Substitutions in a nanobody against a Brevibacillus laterosporus glyoxalase

The starting design was a 116-residue nanobody modelled against a surface of loops and helix on a glyoxalase from Brevibacillus laterosporus. All structures and outcomes here were computed rather than measured, and real binding may differ.

Target sequence: MKRFKVTVQREDVYIIELNELLFSEDWMKQFREEFYDFHTLEQHAEHIAQLRARFGGGRLEGYGVPLINGKTQNFYDHPEAGININIVSEDEECDAYTEELK

Starting nanobody: EVQLVESGGGLVQPGRSLTLSCAASGFTISSYIMGWYRQAPGKQRELVAAISGSDARYADSVKGRFTISRDNAKNSIYLQMNSLRPEDTALYYCAAIKYPSVPLYWGQGTQVTVSS

Co-folded model of the target and the binder:
């Protein structure tokens, strides 16, 4: 058997805007019970960026449908900001590096 | 059928007060974040007040002047607007928010005009 370590590098950069008026203590507690033990908006922003990078657009589990670059993703919603994902860059082509293992 | 129906809008002079009401049908508001949004001509819609359980939150522009409240028995929310200013002139919408991104349900809006 020949074995290879393959490293795929992707750097995606987002600016995540959260409307703190919607991230109530009650919602934060419900999120911790169902998903992850997050206590800060910074933790939520990080998780939202990870969800975007891993799964792309559409509904984010636990968060609903965000704005992308300040615009609705679907045709009939008005723009309103609970969560806005501003895409600075997404590395769709990804670089890969390979090393044979002995 | 889900509906949110706003009422209580009107024309008022600066410094006066109004109370907006929003009656929900087809769902129970107690499990939602309920919010008041407003949209002035040529501007984007903005969240001005939200309530979840007993946790009420306000945009800086309305803090100390507006009070959101909830009556679960009447399946309704209210917005008490005091010390109204011309810049509060807008179409006011009730919304139900399950997730903090895009609200799930919207009302049709009630107009508030603050003018001399």
């Amino acid at each position: 058997m020949k074995r290879f370590k393959v490293t795929v590098q992707r750097e995606d950069v987002y600016i995540i805007e959260l409307n703190e008026l919607l991230f109530s203590e009650d919602w934060m507690k419900q999120f911790r019970e169902e998903f992850y033990d997050f206590h800060t908006l910074e933790q939520h922003a990080e998780h939202i960026a990870q969800l975007r990078a891993r799964f792309g657009g559409g509904r984010l589990e636990g968060y609903g449908v965000p704005l992308i670059n300040g615009k609705t993703q679907n045709f009939y919603d008005h723009p309103e900001a609970g969560i806005n994902i501003n895409i600075v860059s997404e590395d769709e082509e990804c670089d890969a590096y390979t090393e044979e293992l002995k | 059928e889900v509906q949110l129906v706003e009422s209580g809008g009107g024309l008022v002079q600066p410094g006066r007060s109004l109370t907006l009401s929003c009656a929900a049908s087809g769902f129970t508001i107690s499990s939602y974040i309920m919010g008041w949004y407003r949209q002035a001509p040529g501007k984007q819609r903005e969240l001005v007040a939200a309530i979840s359980g007993s946790d009420a939150r306000y945009a800086d522009s309305v803090k100390g002047r507006f009070t959101i409240s909830r009556d679960n028995a009447k399946n309704s929310i209210y917005l008490q607007m005091n010390s109204l200013r011309p810049e509060d002139t807008a179409l006011y919408y009730c919304a139900a928010i399950k997730y903090p991104s895009v609200p799930l349900y919207w009302g049709q809006g009630t107009q508030v005009t603050v003018s001399s």

Numbering is sequential along each chain and follows no antibody scheme. In the nanobody's CDR3, Y99 and S101 lay along the target loop from G62 to V65, while P100 nestled against target L22, F23, W27 and Y63. CDR1 residue I33 and framework residue L47 together covered the hydrophobic target residues L21, L22 and W27. CDR2 residues S52, D55 and R57 supplied hydrogen bonds nearby, and framework Y37 rested on target E80. Each mutant was made from and compared with the working design, meaning the best one so far.

The first mutant, P100V/S101I, replaced the proline lying against target W27 and Y63 and the serine that hydrogen-bonded to the backbone of target Y63 and V65. It ranked lower and was dropped. The complex could not be modelled reliably. Lost proline rigidity or added bulk at 101 may have been responsible, but the two could not be separated.

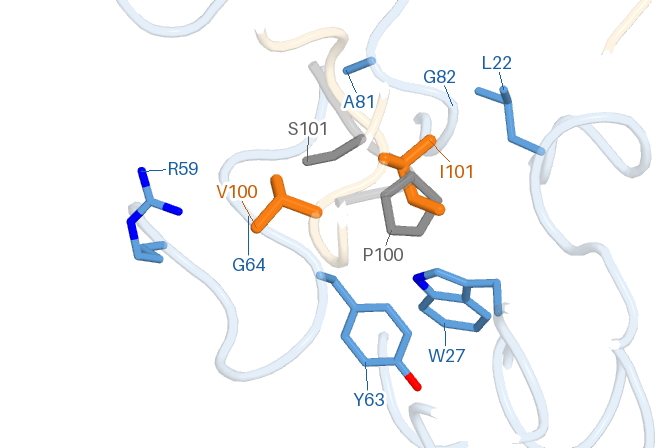
P100V/S101I near target L22, W27 and Y63, with old side chains in gray, new ones in orange and target residues in blue. These views use one predicted model apiece and draw its polar contacts as dashes; only those that persist from model to model count as bonds in the text.

R57N changed a CDR2 arginine that touched target L21 and hydrogen-bonded to the backbone of target E20. Predicted affinity increased, and this became the working design. N57 still touched L21 and now bonded to its backbone, which the short amide may have reached more easily. Elsewhere, binder Q44 met target P79, and binder D55 bonded to the backbone of target D26.

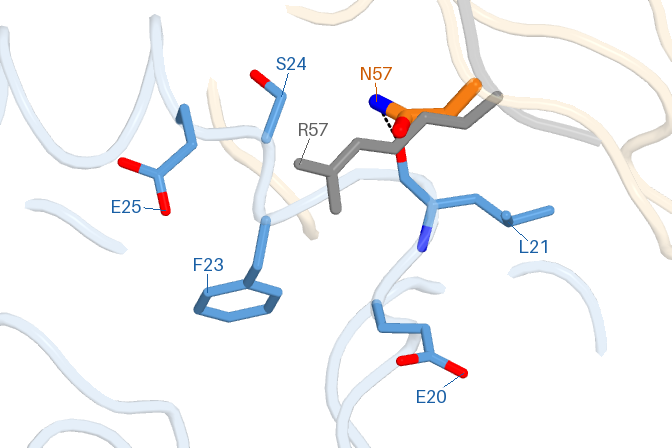
R57N beside target E20, L21 and S24.

V102L lengthened a CDR3 residue that only grazed target V65, L67 and A81. The ranking was essentially unchanged, so valine stayed. The leucine settled against A81, and binder S101 gained a backbone hydrogen bond with target Y63, apparently too little to matter.

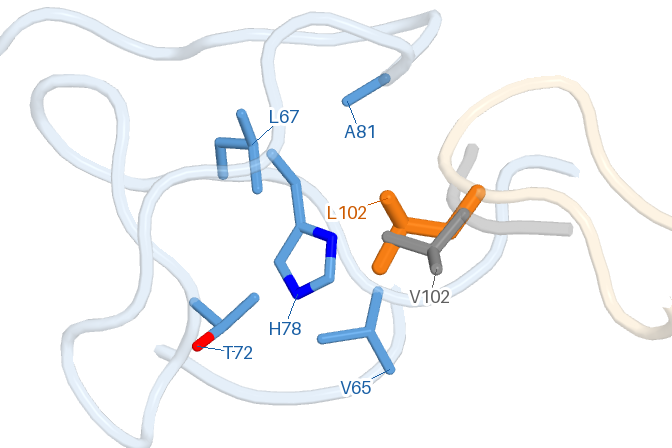
V102L among target V65, L67 and A81.

S101G/V102L paired that leucine with removal of the serine side chain, at a position that touched target G64 and bonded to the backbone of target Y63. The pair was predicted to improve binding and was carried forward. G101 and L102 formed backbone-to-backbone hydrogen bonds with target Y63 and V65, respectively, and the leucine lay against target V65 and P79. Binder Y37 shifted from target E80 to P79, and binder R45 engaged both. Since leucine alone had been neutral, glycine may have let the loop settle where the leucine was useful.

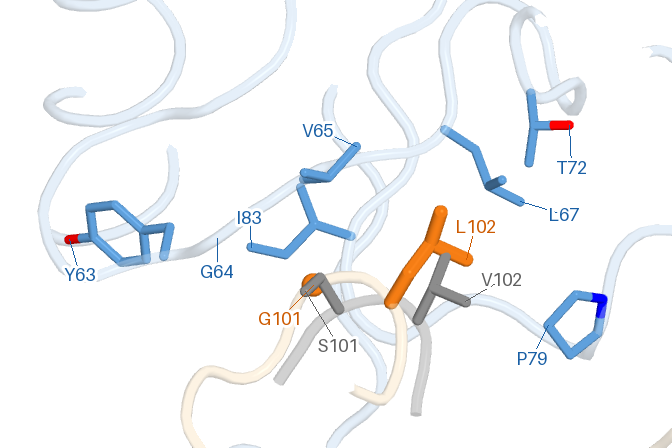
S101G/V102L alongside target Y63, G64, V65 and P79.

L102E put an acid in place of the leucine touching target V65 and P79. The mutant ranked higher and became the working design. E102 gave up those contacts but formed a salt bridge with target R59 and touched target H78, while binder R45 formed a salt bridge with target E80. Charge pairing probably outweighed the lost hydrophobic contact.

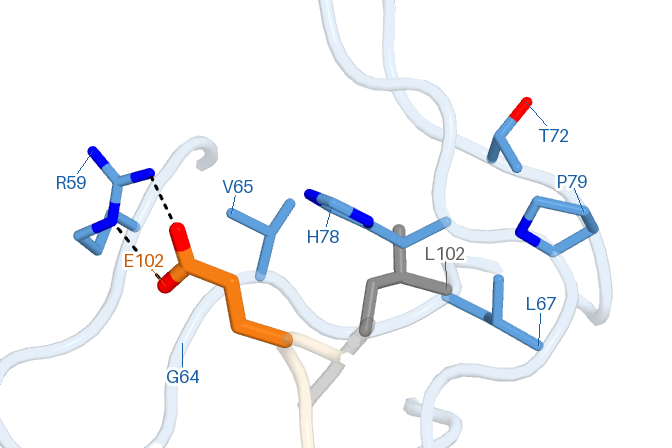
L102E with target R59, V65, H78 and P79.

S31N/Y58F altered two peripheral residues, S31 in CDR1 brushing target Q30 and Y58 in CDR2 brushing target L21. Predicted affinity stayed about the same, and neither was kept. Both new side chains remained at the fringe, where their chemistry presumably mattered little.

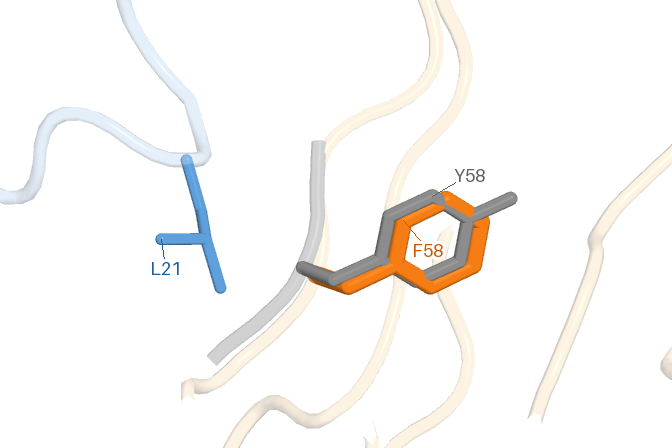
The Y58F substitution of this pair, near target L21.

Y58F alone removed the hydroxyl from the tyrosine skirting target L21. It ranked level with the working design and was set aside. The phenylalanine made equally little contact, suggesting that the hydroxyl neither helped nor hindered.

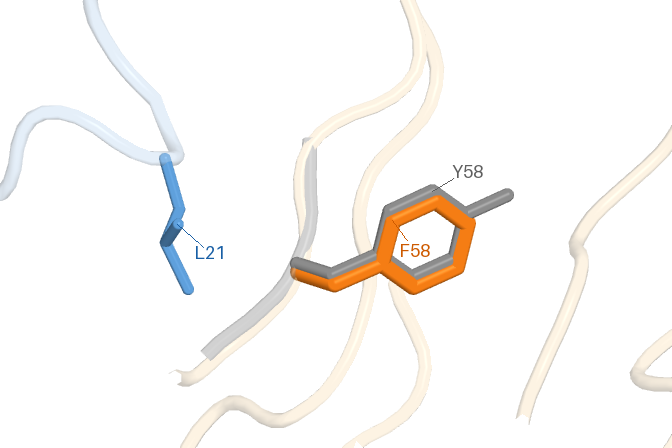
Y58F next to target L21.

S52V/G101F replaced the CDR2 serine that hydrogen-bonded to target D26 and the glycine whose backbone paired with target Y63 and V65. Predicted affinity decreased sharply, and the mutant was discarded. No dependable binding pose emerged. Valine lacks the hydroxyl needed to bond to D26, and phenylalanine may have crowded the paired backbones, so either could have contributed.

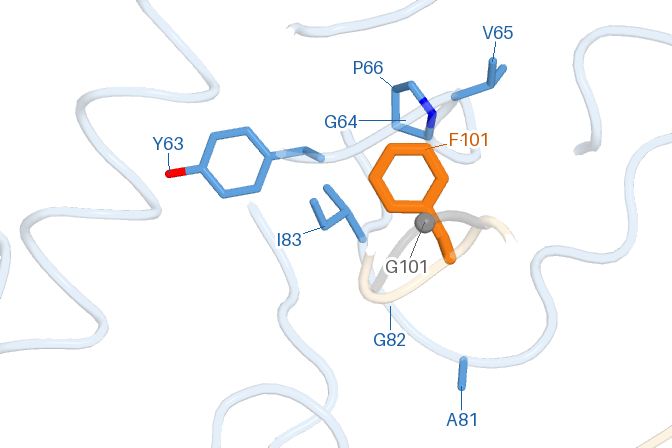
The G101F substitution of this pair, near target Y63, V65 and I83.

N57R/G101S restored two starting residues, replacing the asparagine on target L21 and the glycine paired with target Y63 and V65. Predicted binding hardly changed, and the working design stood. R57 touched target L21 and S24. S101 preserved the backbone pairing and added hydrogen bonds to the backbone of target G82 and I83, but binder P100 lost target L22 and binder E102 lost target H78. The earlier advantage of asparagine may therefore have depended on its surroundings.

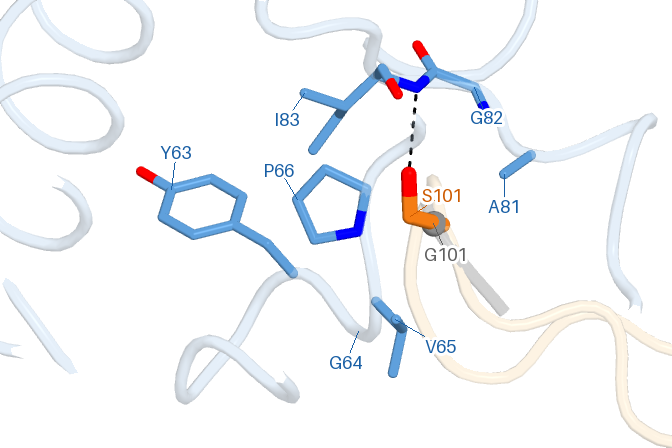
The G101S substitution of this pair, with target Y63, V65, G82 and I83.

I33T put a smaller, more polar residue where CDR1 leaned on target L22 and W27. It ranked about the same and was not adopted. T33 left W27 and scarcely reached L22, but binder I97 moved against L22, perhaps compensating.

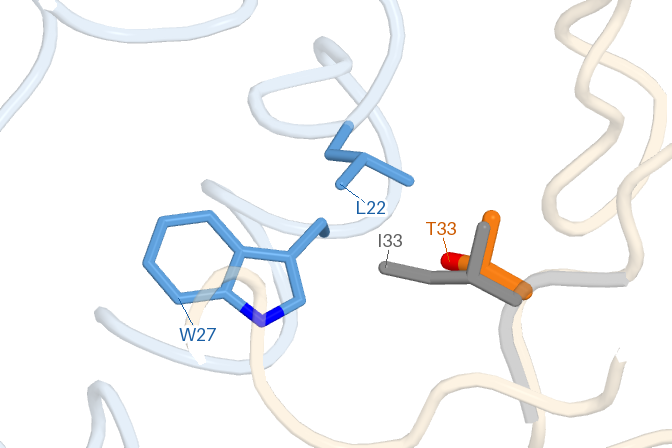
I33T facing target L22 and W27.

I97K introduced a positive charge at a CDR3 position in slight contact with target L22. It was predicted to impair binding severely and was rejected. K97 lay against L22 and bonded to the backbone of target E80, but binder R45 lost its salt bridge with E80 and binder I33 lost L22. A charge beside this hydrophobic patch was probably costly, and the lysine may have competed with R45. New contacts at a substituted position can thus conceal losses elsewhere.

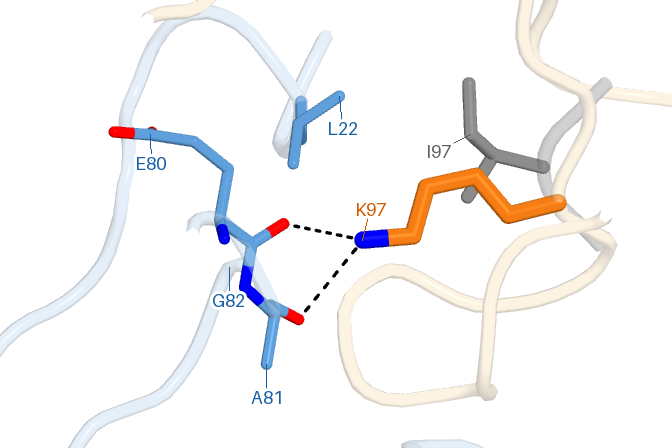
I97K near target L22, E80 and A81.

G101S by itself added a small side chain to the glycine bonded to target Y63 and V65. Predicted affinity held steady, and glycine was retained. Serine again kept the backbone pairing and reached target G82 and I83, while binder E102 lost target H78. There was evidently room for serine, although its extra hydrogen bonds brought no net benefit.

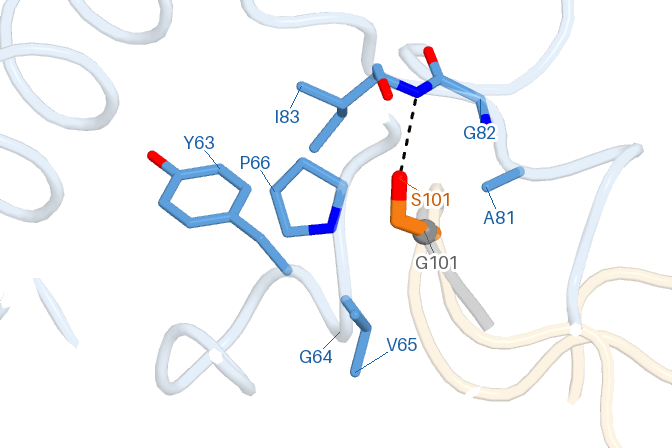
G101S among target Y63, V65, G82 and I83.

G101Y placed an aromatic ring on the same glycine, alongside target Y63 and V65. The mutant ranked far lower and was dropped. It could not be placed on the target with confidence, plausibly because a ring would not fit where the backbones ran so close.

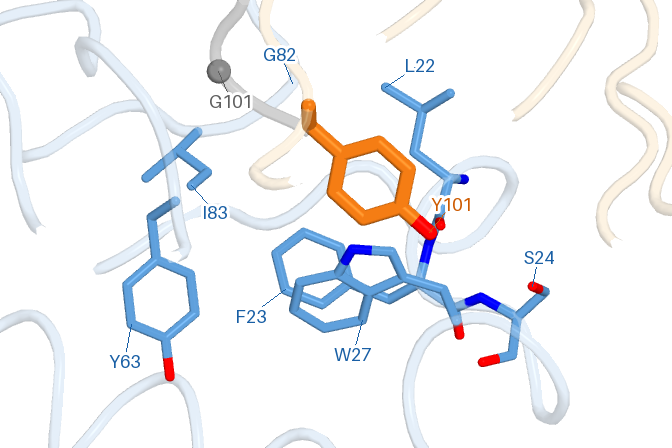
G101Y laid onto the earlier design's pose, near target L22, F23, W27 and Y63.

E102L/L104D removed the glutamate that paired with target R59 and touched target H78, and put an acid at CDR3 position 104, which had no consistent target contact. Predicted affinity increased, and both substitutions entered the working design. D104 took over the salt bridge with R59. L102 regained its backbone bond with target V65 and packed among target V65, L67, T72, P79 and A81. Binder Q44 also engaged target H78 through E80, although binder Y37 left E80. The likely gain came from dividing the work, with one position supplying charge and the other filling a largely hydrophobic site.

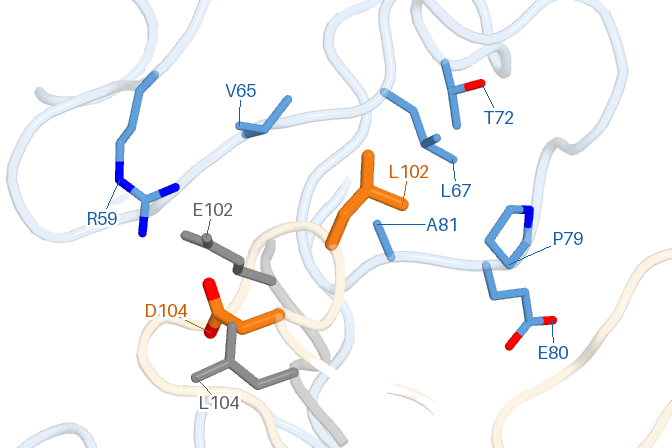
E102L/L104D with target R59, V65, L67 and P79.

Y99F/L102N removed the hydroxyl from a tyrosine resting on target F35, G62 and Y63, and exchanged the leucine among target V65, L67 and P79 for a polar amide. Predicted affinity decreased greatly, so neither was kept. F99 lost F35, and N102 bonded to the V65 backbone without any of the leucine's packing. Binder R45 also lost a salt bridge with target D77. Emptying the hydrophobic site was a plausible cause, but Y99F may have shared the blame.

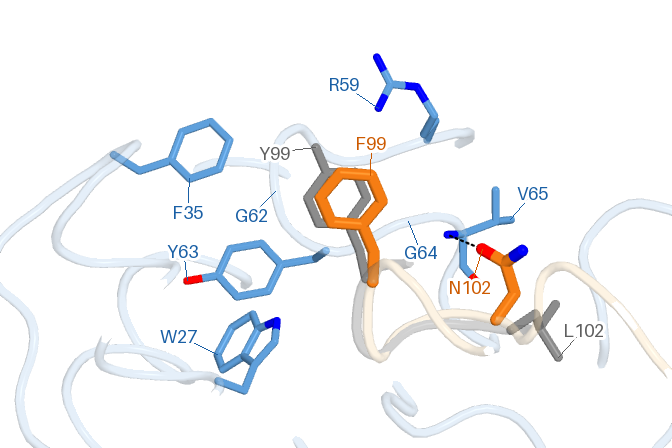
Y99F/L102N near target F35, G62, Y63 and V65.

N57Y put a ring at the CDR2 position touching target L21. It was predicted to impair binding strongly, and asparagine stayed. Y57 touched target L21 and S24, but binder S52 lost its hydrogen bond to target D26 and binder I33 lost target W27. Because the long, flexible arginine had been tolerated, the ring's rigid bulk may have displaced these neighbours.

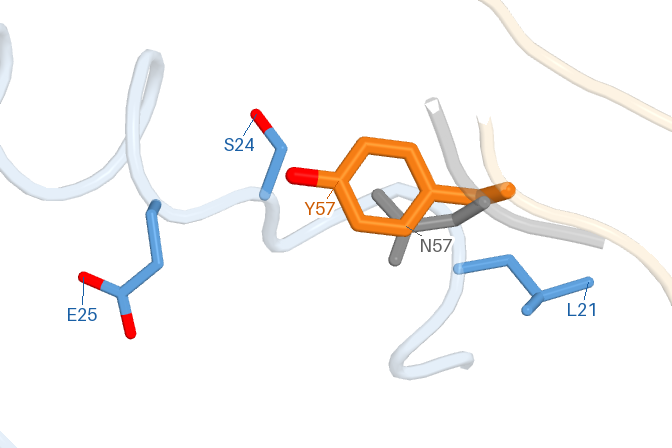
N57Y beside target L21, S24 and E25.

G101Y was tried again, now alongside L102 and D104, at a glycine whose backbone bonded to target Y63. It ranked far lower and was discarded. Again no reliable pose was found, suggesting that the altered CDR3 had made no more room.

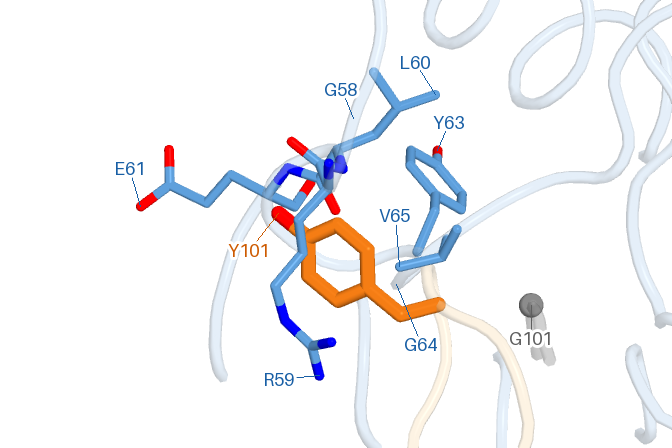
G101Y laid onto the earlier design's pose, near target R59, Y63 and V65.

Y99T/P103E shortened the aromatic residue on target F35, G62 and Y63 and replaced a CDR3 proline that skimmed target E80. Predicted affinity decreased steeply, and the pair was rejected. The modelled complex was too uncertain to show why. Loss of the ring, a looser loop and repulsion from E80 were all possible.

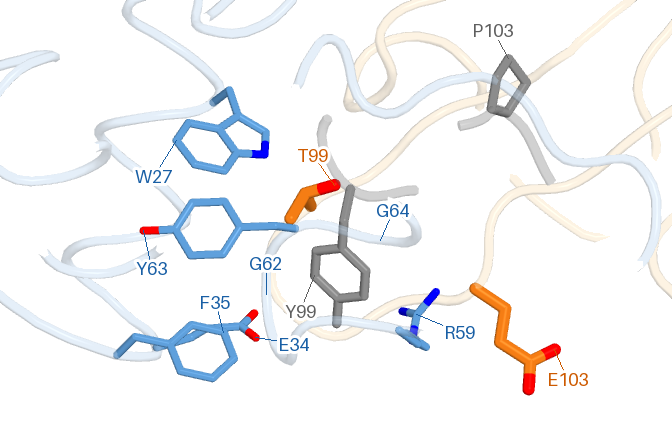
Y99T/P103E with target F35, R59, G62 and Y63.

G101E added an acidic side chain to the glycine paired with target Y63. This mutant ranked far lower, leaving the working design unchanged. It had no trustworthy pose. Unlike the acids at 102 and 104, this one probably sat in a space too tight for a long, charged group.

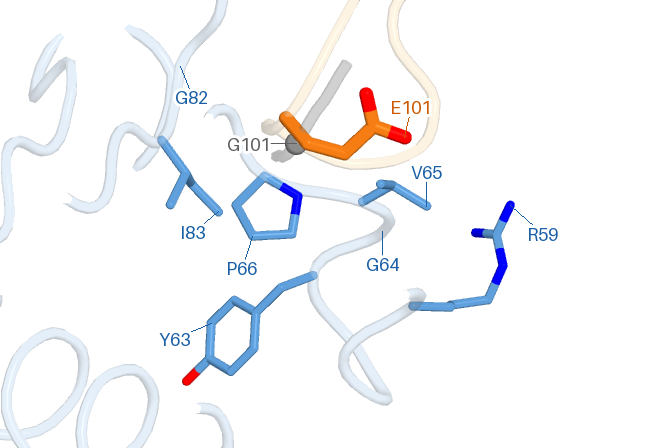
G101E near target R59, Y63, V65 and I83.

The best design overall carried R57N/S101G/V102L/L104D. It ranked far higher than the start, and its interface was predicted with confidence.

Final nanobody: EVQLVESGGGLVQPGRSLTLSCAASGFTISSYIMGWYRQAPGKQRELVAAISGSDANYADSVKGRFTISRDNAKNSIYLQMNSLRPEDTALYYCAAIKYPGLPDYWGQGTQVTVSS

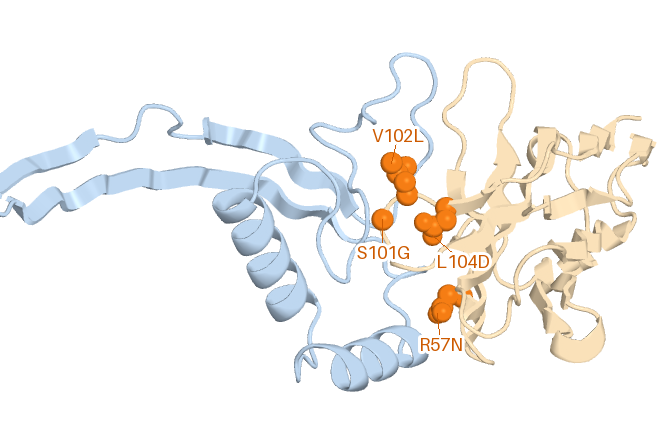
The whole final complex, with the target in pale blue, the binder in pale orange and side chains that differ from the start as orange spheres.

The predictions favored a binder whose CDR3 ran backbone to backbone with target Y63 through V65. That called for glycine or serine at 101, leucine at 102 among target V65, L67 and P79, and an acid facing target R59, best placed at 104. Binder Y99 and P100 covered the aromatic target residues F23, W27, F35 and Y63 and seemed worth keeping, though neither was changed alone.

Around this core, the favored design had asparagine at 57 against target L21, polar S52 and D55 bonding to target D26, and hydrophobic L47 on target L21 and L22. Framework Q44 and R45 offered polar and positively charged partners to the target loop from D77 to E80. Binder positions 31, 33 and 58 accepted the modest changes tried without benefit. The predictions disfavored large side chains at 101, lysine at 97, tyrosine at 57, and paired changes that stripped packing from CDR3.